The binder covers a largely helical surface of a bacterial HEAT repeat protein, where nonpolar patches lie among charged side chains. Every structure and binding effect described here is computed, not measured.

Target: MRAVTAALATVDVASPAVEDAALVLANVCRVAPGQCAALEAALGHGRASVRRAAAGAVGRVGEAAVPLLPRLVPMLQDEEDVAGAALESLGALASLAPGVATPALLEQVRTVEGARLYLALTALRSLVEDARRKGAPLPALPGLEASLHRAVKEGEPAIRVEALTLLGLTGPASPDVLERVSGRLQDTNPSVAACAAVALLRLDASSPAVVALLEFQLRAVEAPEQQEAALSALEDVELATLSRVKEMLRRVTDTSSGPGRDSVRRLLERLP

Starting binder, 74 residues: MTRDELRDLQRRMRYLLLFRPEHANERARAYYEILREYATPEQRREFRRFFRRHVLPFIDERIDPRLGRRFLRL

Folding the sequences together gives this model.
């Protein structure tokens, strides 16, 4: 076990002692909610490495960290690494304090690019997925659709994936949204194409082309990045959405062999 | 390897992709070798699930597709 730690130290220069200390402080806060002061103090430490580790640890505390979330919001203006850790923690706890988290995340999605945009989108996705899982109404997300159109048009593949997923989850199934999403069925990145297809399923706008794309990817036994793109896009969808491709899943399960078949069968088994 | 070490490797991979893309292939290759040498079959399966969820869209942009396929076959 020290062998793995030694191998990692030769690869990069991360400061594991600081991160370990931040995790200890987070665990104390989690088990004794009145004792979060040390973790909170670390959020204001003079060294960015300490602030980053502390910010990242807040998200691991759970409900006891909710009073700390307002303290994370100004850290979104800190150094890039610190801001990224704060975004991850806000995303992890957003559903527990959406009044604090949602406006901050929407402002980030509107104004930032690159890694922070990706993290803000993943945080919003988690918030929306949690609301849908609970059957709760979606939160108000002013300005999000415009930001999502821009992210799909201009973003890197990982950003396009998150934006397409959010368009499918939040809608509306308007002509503009359907056109934007359908255009990504031809995306050269397999994950983007798969997420576009699943977004159309969520918007109740499936077509033979959508089903054919997902089936093609699932059958691509010689191209694991294709198979994994479809599997990843389908794995987290609600049963109502998944049911719209039940016959395709059955067909792939029954008529294919080799890598990925068991994964497709497991998706099919989620359906009655 | 331990569960904490596996989680640390996942965190390092995410940080690498997001904040150190200039080192992505070099360090990801080293992370692959660590997983191949020290991970149990269960840990390899867990890392492949993480990879599929969090890394896959970055393959053509930040990770060499051949290296990505090695991770998917881990």
């Amino acid at each position: 076990m020290r062998a793995v730690t030694a191998a990692l130290a030769t690869v990069d220069v991360a400061s594991p002692a600081v991160e370990d200390a931040a995790l200890v402080l987070a665990n104390v806060c989690r088990v004794a909610p009145g004792q979060c002061a040390a973790l909170e103090a670390a959020l204001g430490h003079g060294r960015a490495s300490v602030r980053r580790a502390a910010a990242g640890a807040v998200g691991r505390v759970g409900e006891a960290a909710v009073p700390l979330l307002p303290r994370l919001v100004p850290m979104l203006q800190d150094e890039e690494d610190v801001a990224g850790a704060a975004l991850e923690s806000l995303g992890a706890l957003a559903s527990l304090a959406p009044g604090v988290a949602t406006p901050a995340l929407l402002e980030q999605v509107r104004t930032v690019e690159g890694a922070r945009l990706y993290l803000a989108l993943t945080a919003l996705r988690s918030l929306v997925e949690d609301a849908r899982r609970k059957g709760a109404p979606l939160p108000a997300l002013p300005g999000l659709e415009a930001s999502l159109h821009r992210a799909v048009k201009e973003g890197e593949p990982a950003i396009r994936v998150e934006a397409l997923t959010l368009l499918g989850l939040t809608g509306p199934a308007s002509p503009d949204v359907l056109e934007r999403v359908s255009g990504r069925l031809q995306d050269t990145n397999p994950s983007v194409a798969a997420c576009a297809a699943v977004a159309l399923l969520r918007l109740d706008a499936s077509s033979p082309a959508v089903v054919a794309l997902l089936e093609f990817q699932l059958r691509a036994v010689e191209a694991p990045e294709q198979q994994e793109a479809a599997l990843s896009a389908l794995e987290d969808v609600e049963l109502a959405t998944l049911s719209r491709v039940k016959e395709m899943l059955r067909r792939v399960t029954d008529t294919s062999s080799g890598p990925g078949r068991d994964s497709v069968r497991r998706l099919l088994e989620r359906l009655p | 390897m331990t569960r904490d070490e596996l989680r640390d490797l996942q965190r390092r991979m995410r940080y690498l992709l997001l904040f150190r893309p200039e080192h992505a292939n070099e360090r990801a290759r080293a992370y692959y070798e660590i997983l191949r040498e020290y991970a149990t079959p269960e840990q390899r399966r867990e890392f492949r699930r993480f990879f599929r969820r969090h890394v896959l869209p970055f393959i053509d942009e930040r990770i060499d597709p051949r290296l990505g396929r090695r991770f998917l076959r881990l």

Each step makes one substitution in the binder, starting from the best design so far.

## Step 1: Leu18

Q: Leu18, in the binder's first helix, packs against target Ala115, Tyr118 and Leu119. Does Leu18→Phe reduce predicted affinity?

A: Yes, sharply. Phenylalanine keeps Ala115 and Tyr118 but loses Leu119, suggesting that a rigid ring fits this patch less well than branched leucine. Leucine stays.

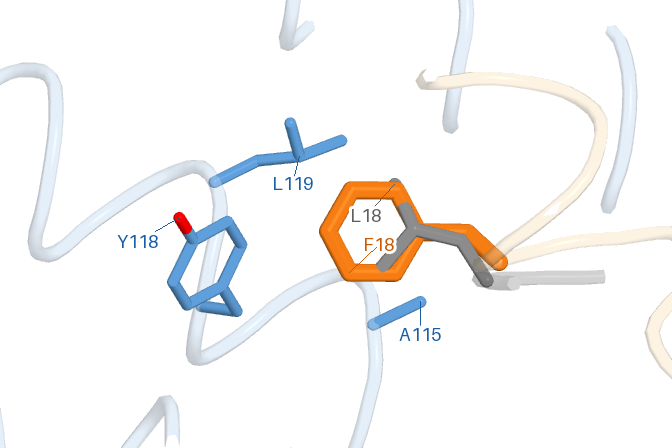
Leu18→Phe beside target Ala115, Tyr118 and Leu119, with the old side chain gray, the new orange and target residues blue. Only one of the repeated predictions is pictured each time, with dashes for its possible hydrogen bonds; only those that persist from model to model count as bonds in the text.

## Step 2: Phe58

Q: Phe58, in helix 3, rests on target Tyr118 and Ala158. Is Phe58→Tyr a gain-of-affinity substitution?

A: No, it reduces predicted affinity. The binder adopts a different pose, and tyrosine finds no stable contact. The added hydroxyl may be hard to accommodate here. Phenylalanine stays.

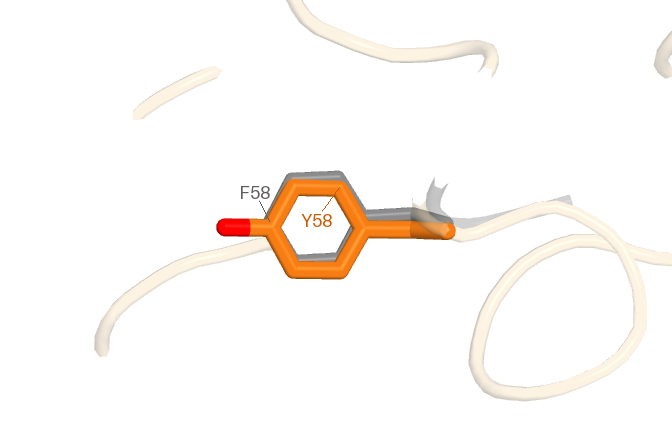
Phe58→Tyr, with the old binder laid onto the new pose and no target residue near enough to draw.

## Step 3: Leu9

Q: Leu9, in helix 1, just grazes target Leu8. Is Leu9→Pro predicted to strengthen or weaken binding?

A: To weaken it. Proline makes no lasting contact, and binder Met1, Glu5 and Arg12 lose packing, though contacts form elsewhere. Lacking a backbone NH, proline probably distorts the helix. It is dropped.

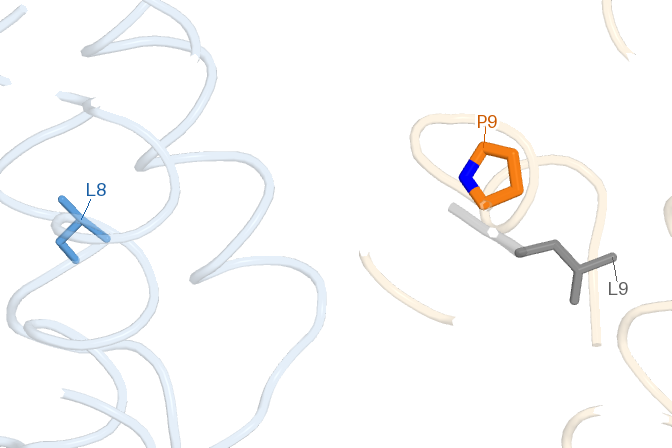
Leu9→Pro near target Leu8.

## Step 4: Glu5

Q: Glu5, early in helix 1, lies against target Met1 and Val4. True or false: Glu5→Thr would cost some binding.

A: False; predicted binding is retained. Threonine touches only Val4, so the longer reach and negative charge seem dispensable here. With no gain, glutamate stays.

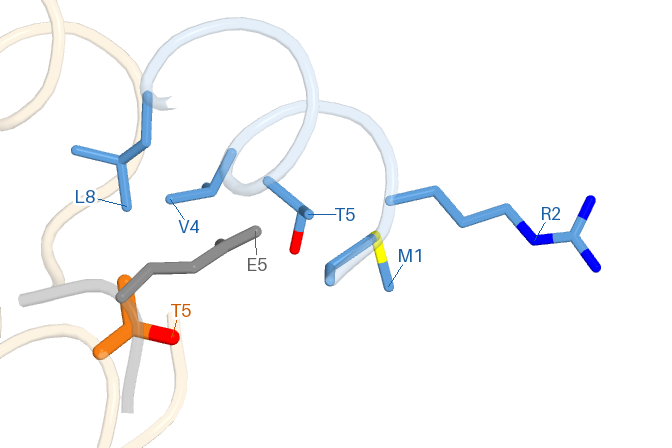
Glu5→Thr near target Met1 and Val4.

## Step 5: Tyr15

Q: Tyr15, in helix 1, packs against target Asp81 and hydrogen-bonds to it. Is it correct that Tyr15→Arg outperforms the best design so far?

A: Correct; it is predicted to bind better. Arginine gives up Asp81 and only brushes target Glu88, but its positive charge plausibly suits this acidic neighbourhood. Arg15 is carried forward.

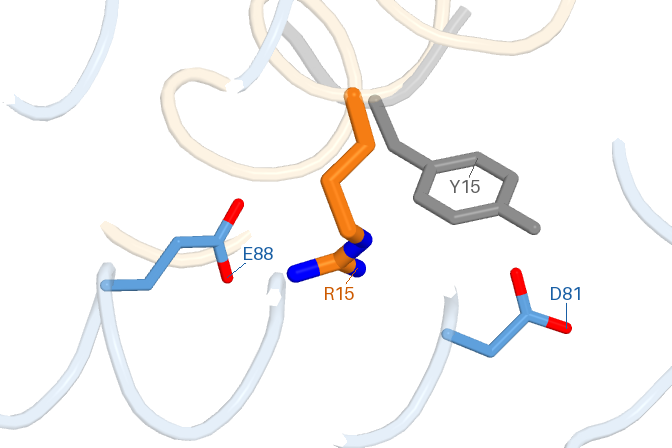
Tyr15→Arg with target Asp81 and Glu88.

## Step 6: Leu56

Q: Leu56, in helix 3, packs against target Glu228 and Ala229. Does Leu56→Ala reduce affinity?

A: Yes, computed affinity falls steeply. Alanine loses both contacts and scarcely reaches target Ser191. The lost packing probably matters in this particular design, so leucine stays.

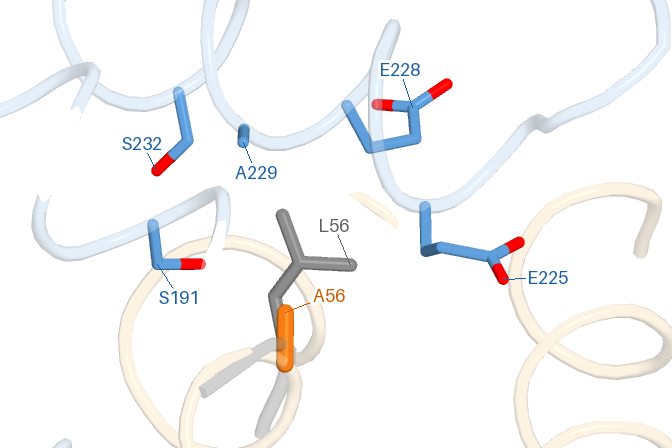
Leu56→Ala near target Ser191, Glu228 and Ala229.

## Step 7: Leu18

Q: With Arg15 in place, binder Leu18 still contacts target Ala115, Tyr118 and Leu119. Is Leu18→Phe now a gain-of-affinity substitution?

A: No, predicted affinity drops greatly. The ring again misses Leu119, reinforcing the idea that shape matters more than bulk here. Leucine stays.

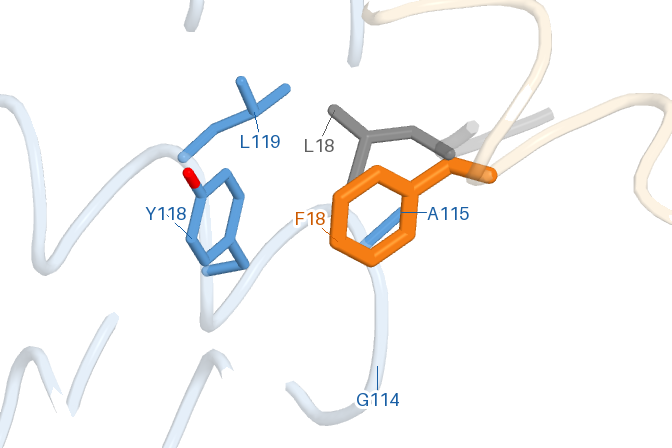
Leu18→Phe beside target Ala115, Tyr118 and Leu119.

## Step 8: Arg52

Q: Binder Arg52, in helix 3, forms salt bridges with target Glu228 and Glu235, packs against Glu228 and Ser232, and shares a backbone hydrogen bond with Ser232. Is Arg52→His predicted to strengthen or weaken binding?

A: To weaken it. Histidine keeps the packing and backbone bond and hydrogen-bonds to Glu228, but both salt bridges go. Its ring may sit awkwardly here, though the contacts do not establish that. It is dropped.

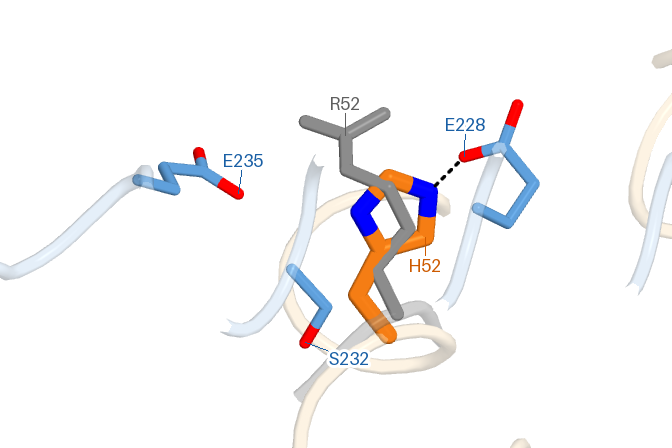
Arg52→His with target Glu228, Ser232 and Glu235.

## Step 9: Arg27

Q: Arg27, in helix 2, lies across target Val11 and Asp12. True or false: Arg27→Ile would cost some binding.

A: True; the predicted loss is large. Isoleucine leaves Asp12 and hardly meets Val11. It probably lacks the reach and charge to cover a nonpolar residue and its acidic neighbour together. Arginine stays.

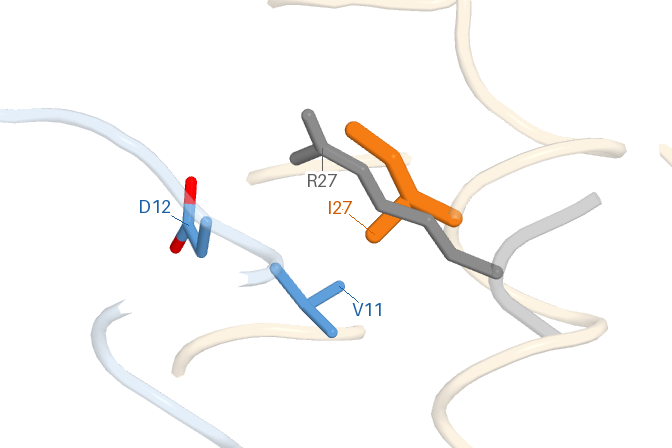
Arg27→Ile near target Val11 and Asp12.

## Step 10: Arg52

Q: Binder Arg52 still pairs with target Glu228 and Glu235 and contacts Ser232. Is it correct that Arg52→Ala outperforms the best design so far?

A: Correct; modelled binding improves. Alanine keeps the Glu228 packing and the backbone bond to Ser232, while binder Leu56 gains target Glu225 and binder Phe58 touches target Tyr118. Alanine sheds the same salt bridges as histidine, so their loss alone cannot explain step 8. A small side chain may let the helix settle better. Ala52 is carried forward.

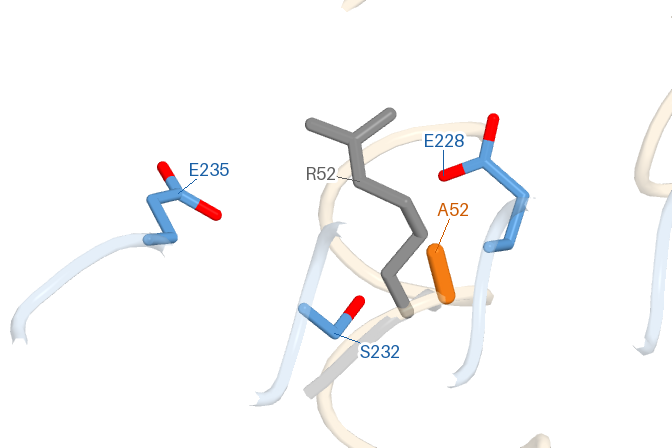
Arg52→Ala with target Glu228, Ser232 and Glu235.

## Step 11: Pro65

Q: Pro65, in helix 4, has no persistent contact with the target. Does Pro65→Arg reduce affinity?

A: No, predicted affinity increases. Arginine only skims target Glu225, too little to explain the gain. Attraction to that acidic region or removal of proline could contribute. Arg65 is carried forward.

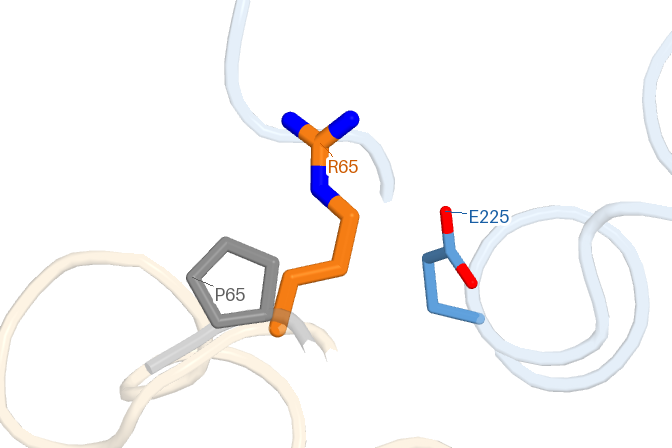
Pro65→Arg near target Glu225.

## Step 12: Leu56

Q: Binder Leu56 now packs against target Glu225, Glu228 and Ala229. Is Leu56→Ala a gain-of-affinity substitution?

A: No, predicted affinity is essentially unchanged. Alanine again only grazes target Ser191, so the contacts do not explain the contrast with step 6. Binder Ala52 and Arg65, added since, may make this packing less necessary. Leucine stays.

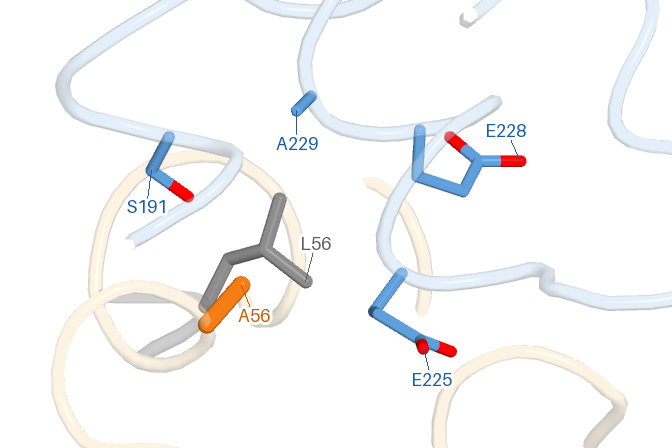
Leu56→Ala near target Ser191, Glu225, Glu228 and Ala229.

## Step 13: Phe19

Q: Phe19, in helix 1, rests on target Ala115. Is Phe19→Tyr predicted to strengthen or weaken binding?

A: Neither; predicted binding stays about the same. Tyrosine keeps that contact, and its hydroxyl apparently neither helps nor interferes. Phenylalanine stays.

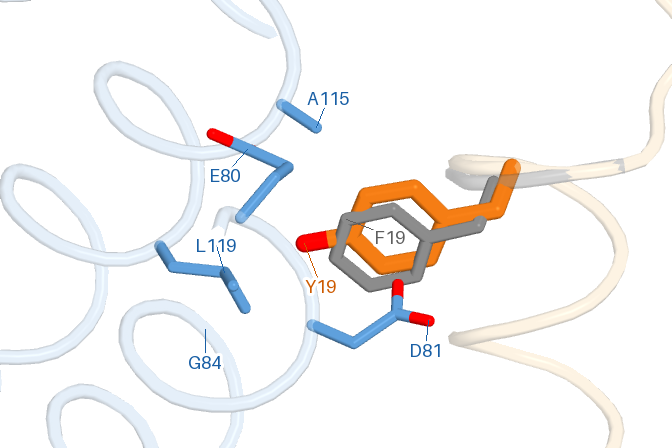
Phe19→Tyr near target Glu80, Ala115 and Leu119.

## Step 14: Tyr38

Q: Tyr38, in helix 2, covers target Ala3 and Val4. True or false: Tyr38→Met would cost some binding.

A: False; computed binding holds. Methionine loses Ala3 but keeps Val4, suggesting that nonpolar packing suffices without a ring. With no gain, tyrosine stays.

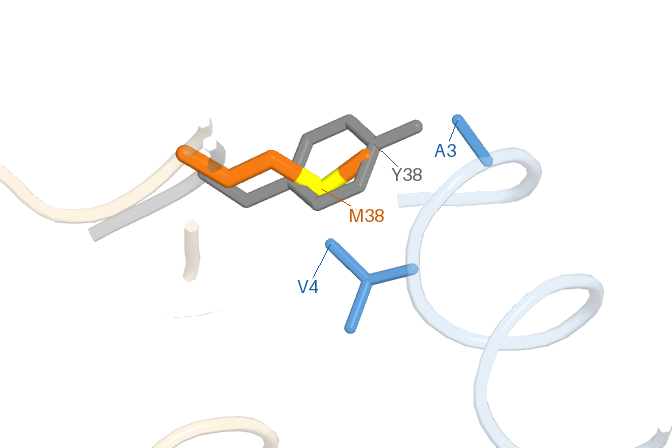
Tyr38→Met beside target Ala3 and Val4.

## Step 15: Pro57

Q: Pro57, in helix 3, packs against target Ala158, Val161 and Ser191 and shares a backbone hydrogen bond with Asn189. Is it correct that Pro57→Leu outperforms the best design so far?

A: Incorrect; it is predicted to bind far worse. Leucine keeps Ala158 and Val161 but loses Ser191 and the hydrogen bond. Proline's compact ring probably fits the site and positions the backbone, and it stays.

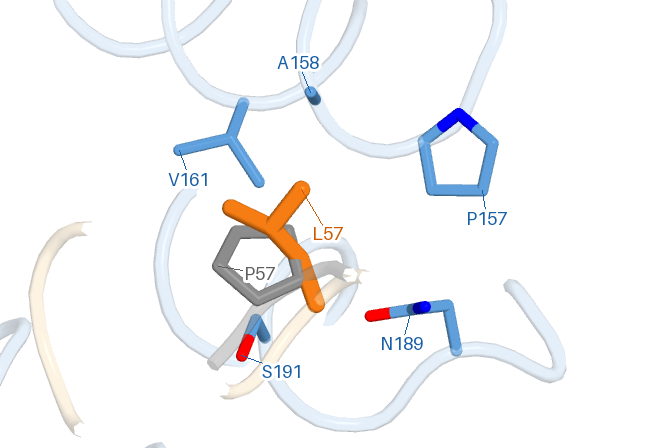
Pro57→Leu among target Ala158, Val161, Asn189 and Ser191.

## What the target wants

The best design overall carries Tyr15→Arg, Arg52→Ala and Pro65→Arg. It is predicted to bind far better than the starting binder, with a confidently modelled interface.

Final binder: MTRDELRDLQRRMRRLLLFRPEHANERARAYYEILREYATPEQRREFRRFFARHVLPFIDERIDRRLGRRFLRL

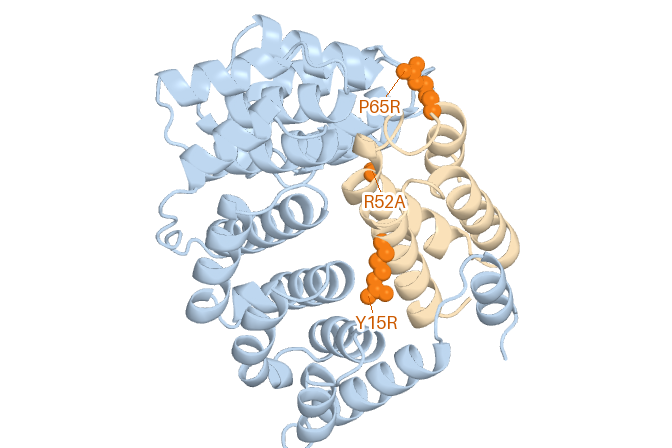
The final complex, with the target pale blue, the binder pale orange and the changed side chains as orange spheres.

The predictions favor closely fitted nonpolar side chains: binder Leu18 on target Ala115, Tyr118 and Leu119, and binder Pro57 and Phe58 around target Ala158. They also favor long, charged Arg27 beside target Val11 and Asp12.

Positive charge appears to suit the acidic patches. In the final model, binder Arg15, Arg49 and Arg53 form salt bridges with target Glu88, Glu235 and Asp236, respectively. Arginine is preferred at binder position 65 too, yet position 52 does best with small alanine despite its acidic neighbours.

Binder positions 5, 19 and 38 tolerate the substitutions tried, while leucine at 56 is the safer choice because its importance depends on context. The predictions argue against phenylalanine at 18, isoleucine at 27, histidine at 52, leucine at 57, tyrosine at 58 and proline at 9, within the first helix.